# Reading an antibody interface, swap by swap

An isoleucine on one strand of the target, a lecithin retinol acyltransferase family protein from Aeromonas, offers an antibody both a greasy side chain and a backbone open to hydrogen bonding. Around it lie loops and helices bearing acidic residues.

Target sequence: MPLLQPGDHLVSPRTGYQHHGLYLGDHQVIHYQGFSAGELSGQITITSLAEFCQEHDYHIQHHETRAYNREDSMDRAYSRLGETHYSTLFNNCEHFVLWCIVSPPM

Starting antibody Fv: VH: EVQLVQSGAEVKKPGESLKISCKGSGYNFTRGYIGWVRQMPGKGLEWMGDIIPANGRTTYSEKFKVQVTISADKSISTAYLQWSSLKASDTAMYYCARMFSYYDLSLKSEDNYWGQGTLVTVSS VL: DIVMTQTPLSLSVTPGQPASISCRSSQSLVNSYGSNMLHWYLQKPGQSPQLLIYKASNLASGVPDRFSGSGSGTDFTLKISRVEAEDVGVYYCSQSVQNPQTFGQGTKVEIK

All structures and binding effects here are model predictions, and experiments might show otherwise. Binder residues carry H: (heavy chain) or L: (light chain), target residues have no prefix, and numbering is sequential along each chain. Each variant is built on and compared with the best design so far, called the template.

## Variant 1

The swaps are H:asparagine 55 to tyrosine, H:tyrosine 103 to lysine and H:aspartate 104 to asparagine. In CDR-H2, H:Asn55 hydrogen-bonds to the Ser79 and Leu81 backbones. In CDR-H3, H:Tyr103 pairs backbones with Ile46 and touches Leu81, while H:Asp104 rests against Ile46.

Together they are expected to hurt binding badly. No reliable pose emerges, so contacts cannot apportion the blame.

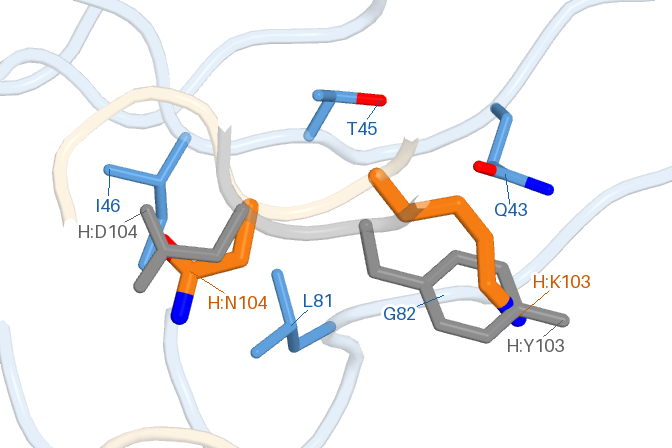
H:tyrosine 103 to lysine and H:aspartate 104 to asparagine are overlaid on the template's pose near Ile46 and Leu81, with old side chains gray, new ones orange and target residues blue. Throughout, dashed lines are the polar contacts of just the one model drawn; some don't hold up in repeat predictions, and the text doesn't count them.

## Variant 2

H:arginine 31 to methionine alters a CDR-H1 residue that forms salt bridges with Glu71 and Asp75, bonds to the Glu71 backbone and touches Met74 and Tyr78.

This swap is expected to hurt severely. The binder can no longer be placed confidently, probably because neutral methionine cannot replace arginine's charge against this acidic helix.

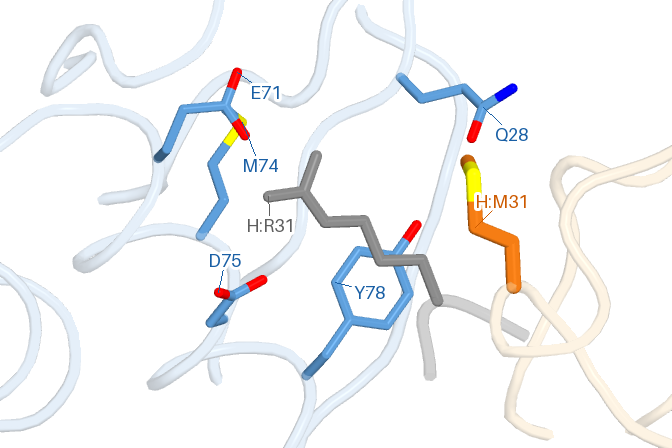
H:arginine 31 to methionine appears beside Glu71, Met74, Asp75 and Tyr78.

## Variant 3

In CDR-L1, L:serine 35 to asparagine changes a residue that only grazes Glu51.

The change is expected to help, and this becomes the template. L:Asn35 hydrogen-bonds to Glu51, and H:Leu105 gains contact with Thr47. A firmer polar contact with the acid may explain the gain.

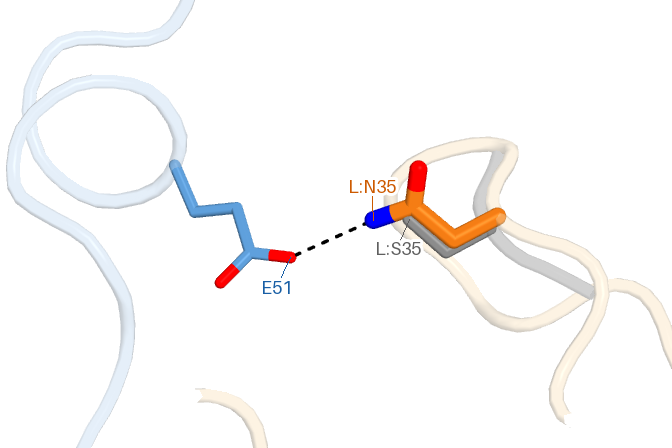
L:serine 35 to asparagine is shown with Glu51.

## Variant 4

This variant combines H:aspartate 104 to leucine, H:lysine 108 to histidine and L:tyrosine 33 to leucine. H:Asp104 touches Ile46, and H:Lys108 forms a salt bridge with Asp26. L:Tyr33 hydrogen-bonds to Gln33 and lies against Thr47, Glu51 and Gln54.

The combination is expected to hurt. H:Leu104 still meets Ile46, but H:His108 trades the salt bridge for a bond to the Asp26 backbone, and L:Leu33 loses the Gln33 bond and Gln54 contact. Either loss could contribute.

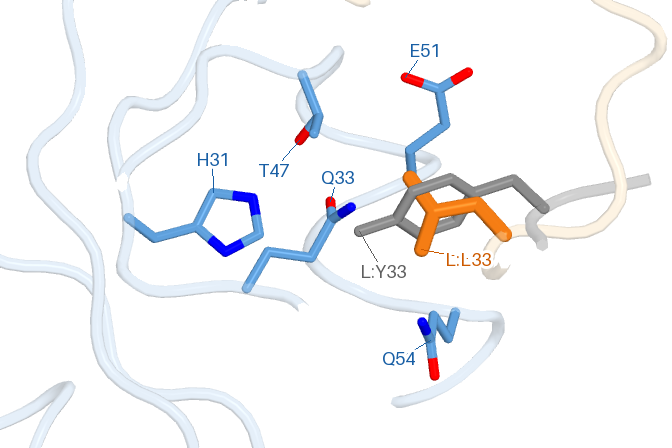
L:tyrosine 33 to leucine appears among Gln33, Thr47, Glu51 and Gln54.

## Variant 5

H:phenylalanine 100 to proline affects a CDR-H3 position without lasting target contact.

Predicted binding hardly changes, so the template stays. Proline makes no steady contact either, and the position seems to tolerate it, although H:Lys108 loses its salt bridge and H:Ser106 its backbone bond to Gln28.

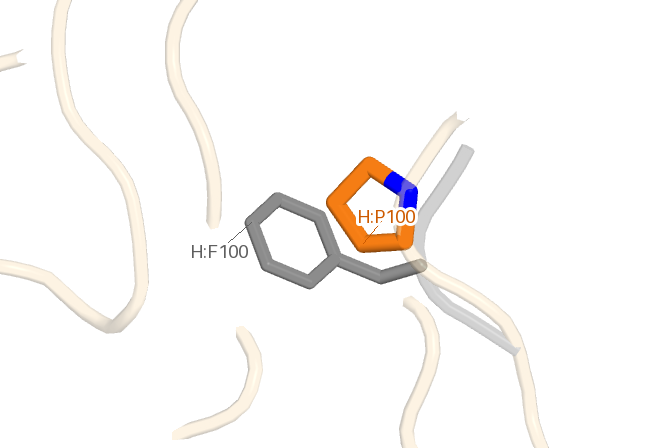
H:phenylalanine 100 to proline is shown with no target residue close enough to draw.

## Variant 6

H:isoleucine 52 to threonine replaces a CDR-H2 side chain nestled against Leu81.

The replacement is expected to hurt greatly. Threonine only brushes Tyr78 and Leu81, H:Ala54 slips from Tyr78 to Ser79, and H:Asn55 loses its Leu81 bond. Isoleucine's hydrophobic bulk probably helps seat the whole loop.

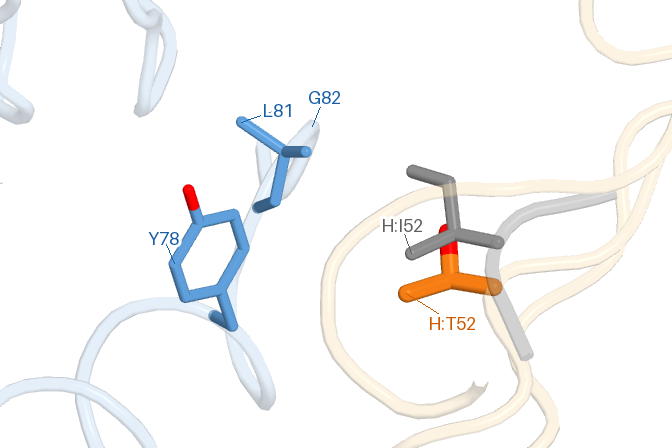
H:isoleucine 52 to threonine is drawn near Tyr78, Leu81 and Gly82.

## Variant 7

H:phenylalanine 100 to proline returns, joined by H:aspartate 104 to valine and L:asparagine 35 to serine. H:Phe100 has no steady partner, H:Asp104 touches Ile46, and L:Asn35 bonds to Glu51.

This set is expected to help, and all three swaps enter the template. H:Val104 sits against Ile46, while L:Ser35 now bonds to Glu51, so that bond does not require asparagine. Valine plausibly suits a greasy neighbor better than aspartate does, but its effect is not isolated.

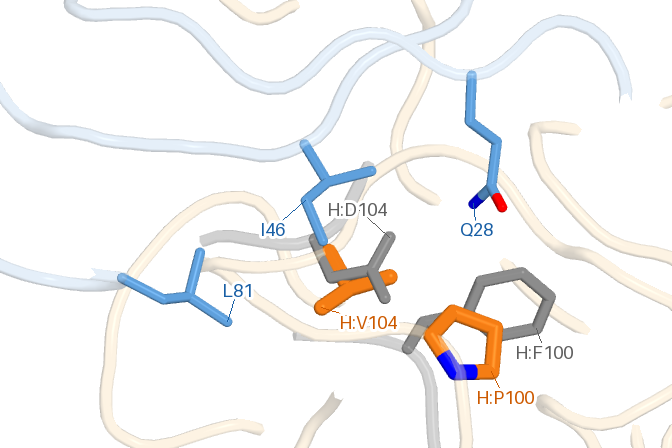
H:aspartate 104 to valine and H:phenylalanine 100 to proline appear with Gln28, Ile46 and Leu81.

## Variant 8

H:arginine 57 to leucine changes a CDR-H2 residue lying against Gly82.

It is expected neither to help nor to hurt appreciably, and is not kept. Leucine also touches Gly82, suggesting that charge matters little here.

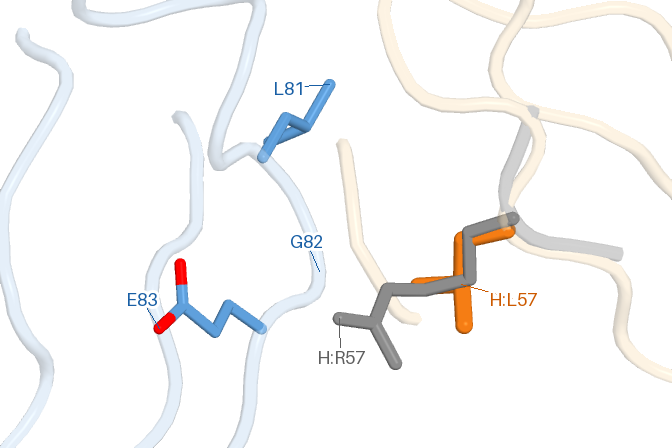
H:arginine 57 to leucine is shown beside Leu81, Gly82 and Glu83.

## Variant 9

The swaps are H:arginine 31 to asparagine, L:tyrosine 33 to leucine and L:serine 35 to aspartate. H:Arg31 pairs with Glu71 and Asp75, L:Tyr33 covers the patch around Gln33, and L:Ser35 bonds to Glu51.

These are expected to hurt sharply, and no dependable pose results. Losing arginine may suffice, as in variant 2, though aspartate could also repel Glu51.

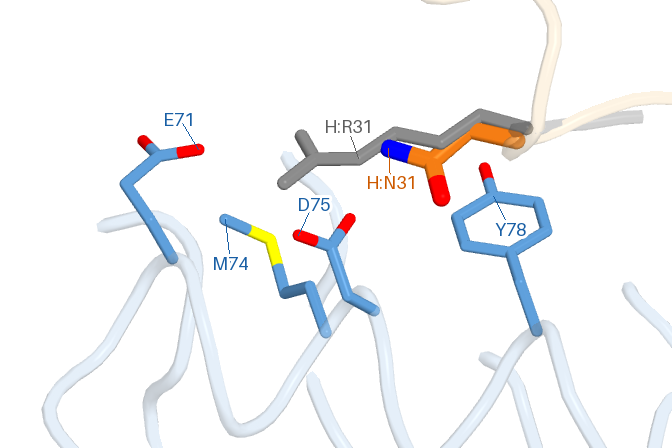
H:arginine 31 to asparagine is overlaid on the template's pose near Glu71, Asp75 and Tyr78.

## Variant 10

H:arginine 57 to isoleucine accompanies H:leucine 105 to proline and L:serine 35 to asparagine. H:Arg57 touches Gly82, H:Leu105 pairs backbones with Ile46 and contacts Thr47, and L:Ser35 bonds to Glu51.

The trio is expected to hurt. H:Ile57 meets Glu83 and L:Asn35 keeps the Glu51 bond, but H:Pro105 scarcely reaches Ile46 or Thr47. Proline, which has no backbone amide hydrogen to donate, is the likeliest cause.

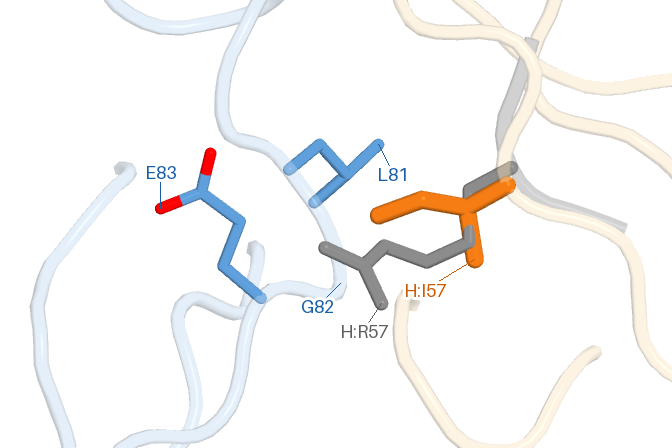
H:arginine 57 to isoleucine appears with Leu81, Gly82 and Glu83.

## Variant 11

This variant carries H:asparagine 28 to phenylalanine, H:asparagine 55 to histidine and H:tyrosine 103 to phenylalanine. H:Asn28 in CDR-H1 skims Asp75, H:Asn55 bonds to Ser79 and Leu81, and H:Tyr103 meets Gln43, Ile46 and Gly82.

Collectively, they are expected to hurt. H:Phe28 finds no steady partner, and H:Phe103 preserves the backbone pairing. H:His55 loses the Ser79 bond while H:Ala54 leaves Tyr78, so a poorer CDR-H2 fit may be responsible.

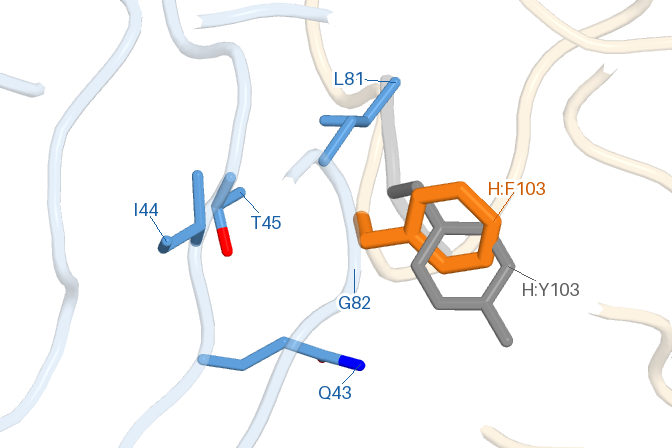
H:tyrosine 103 to phenylalanine is drawn with Gln43, Leu81 and Gly82.

## Variant 12

CDR-H3 receives H:tyrosine 102 to valine, H:serine 106 to alanine and H:serine 109 to glycine. H:Tyr102 leans on Gln43, and H:Ser109 has no regular contact. H:Ser106 touches Thr47 and Ser48, with its backbone bonded to Gln28.

The smaller residues are expected to help, and all join the template. H:Val102 bonds to Gln43 through its backbone, H:Ala106 retains serine's contacts, and H:Gly109 stays free. The loop may settle more comfortably, but no single swap can be credited.

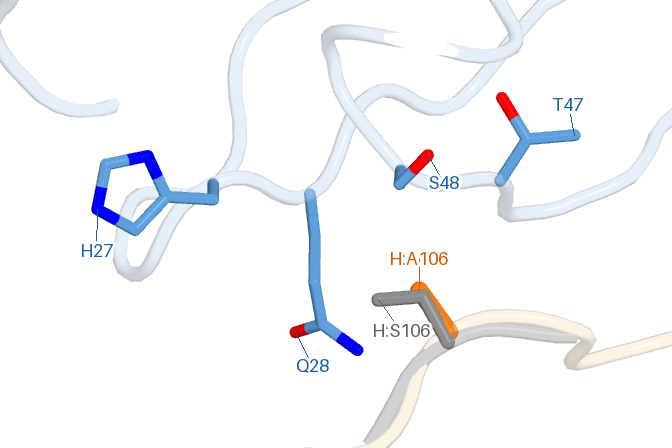
H:serine 106 to alanine appears near Gln28, Thr47 and Ser48.

## Variant 13

The swaps are H:asparagine 28 to arginine, H:proline 100 to arginine and H:valine 104 to aspartate. H:Asn28 grazes Asp75, H:Pro100 lacks a steady partner, and H:Val104 rests on Ile46.

On balance, they are expected to hurt. H:Arg28 gains a salt bridge with Asp75 and H:Arg100 bonds to Gln28, but the pose shifts. H:Asp104 leaves Ile46, and H:Tyr103 loses its backbone pairing. The new polar contacts apparently cannot repay a loosened hold on the strand.

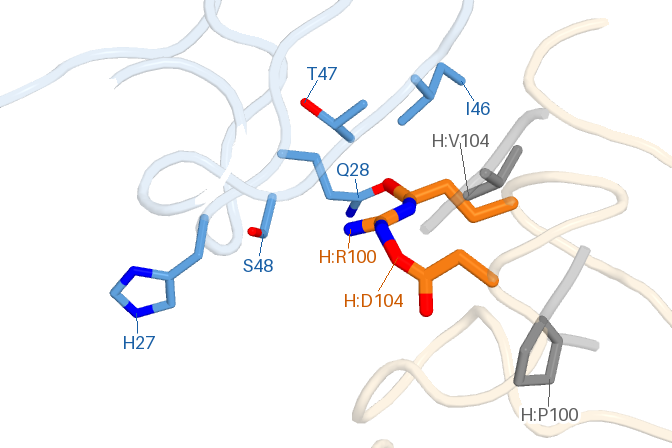
H:proline 100 to arginine and H:valine 104 to aspartate appear near Gln28 and Ile46, with the template overlaid on the new pose.

## Variant 14

H:valine 102 to phenylalanine comes with H:alanine 106 to serine and H:lysine 108 to threonine. The H:Val102 and H:Ala106 backbones bond to Gln43 and Gln28 respectively, while H:Lys108 touches Asp26 and Gln28.

This set is expected to hurt. Both hydrogen bonds give way to simple packing, and H:Thr108 misses Asp26. Any of these losses might matter.

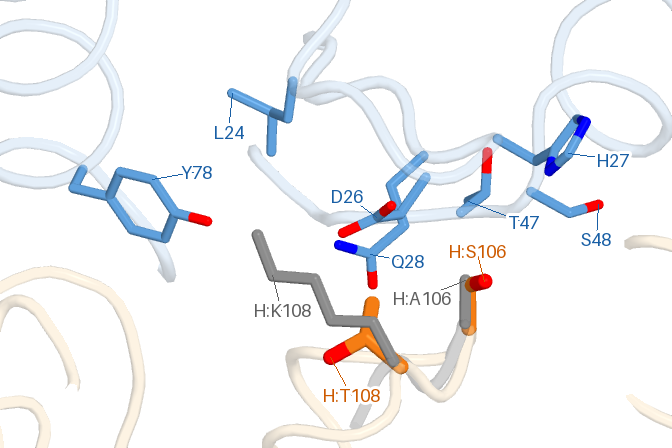
H:alanine 106 to serine and H:lysine 108 to threonine are shown with Asp26, Gln28, Thr47 and Ser48.

## Variant 15

Here the swaps are H:arginine 31 to asparagine, H:alanine 54 to tyrosine and H:arginine 57 to threonine. H:Arg31 engages Glu71 and Asp75, H:Ala54 abuts Tyr78, and H:Arg57 lies along Gly82 and Glu83.

They are expected to hurt heavily, leaving no trustworthy pose. The loss of H:Arg31 is again the probable cause, perhaps compounded by crowding at Tyr78.

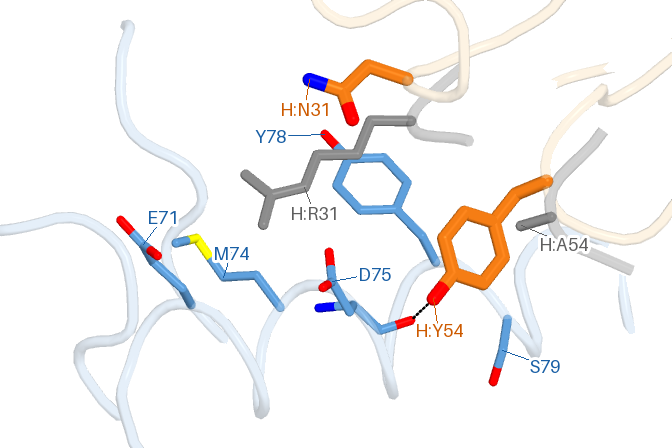
H:arginine 31 to asparagine and H:alanine 54 to tyrosine appear beside Glu71, Asp75 and Tyr78.

## What this target wants

Variant 12 is the best overall, with far better predicted binding than the start. It carries H:Pro100, H:Val102, H:Val104, H:Ala106 and H:Gly109, with the starting light chain.

Final sequence: VH: EVQLVQSGAEVKKPGESLKISCKGSGYNFTRGYIGWVRQMPGKGLEWMGDIIPANGRTTYSEKFKVQVTISADKSISTAYLQWSSLKASDTAMYYCARMPSVYVLALKGEDNYWGQGTLVTVSS VL: DIVMTQTPLSLSVTPGQPASISCRSSQSLVNSYGSNMLHWYLQKPGQSPQLLIYKASNLASGVPDRFSGSGSGTDFTLKISRVEAEDVGVYYCSQSVQNPQTFGQGTKVEIK

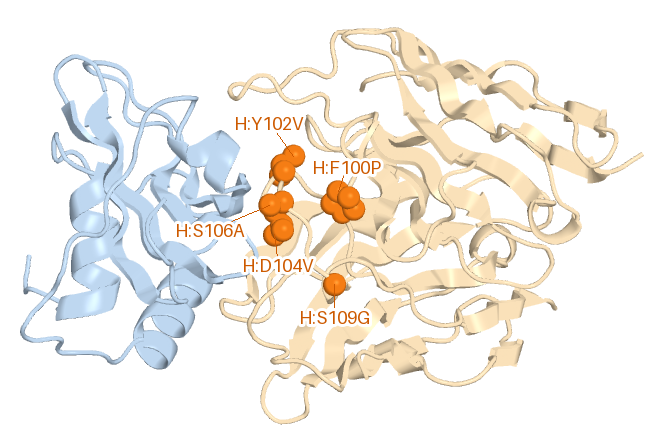
The final complex shows the target in pale blue, the binder in pale orange and side chains that differ from the start as orange spheres.

The predictions most clearly favor positively charged H:Arg31 facing Glu71 and Asp75, and hydrophobic H:Ile52 against Leu81, since single swaps isolate both.

Combined swaps suggest keeping the H:Tyr103 and H:Leu105 backbones paired with Ile46, with compact nonpolar residues at H:102, H:104 and H:106. They also lean toward small H:Ala54, hydrogen-bonding H:Asn55, long H:Lys108 near Asp26 and aromatic L:Tyr33. Either serine or asparagine at L:35 can bond to Glu51, and H:57 tolerates leucine.

The predictions disfavor neutralizing H:Arg31 or making H:Ile52 smaller and polar. Less certainly, they argue against proline at H:105, an acid at H:104 or L:35, and new polar contacts that come at the cost of the strand pairing.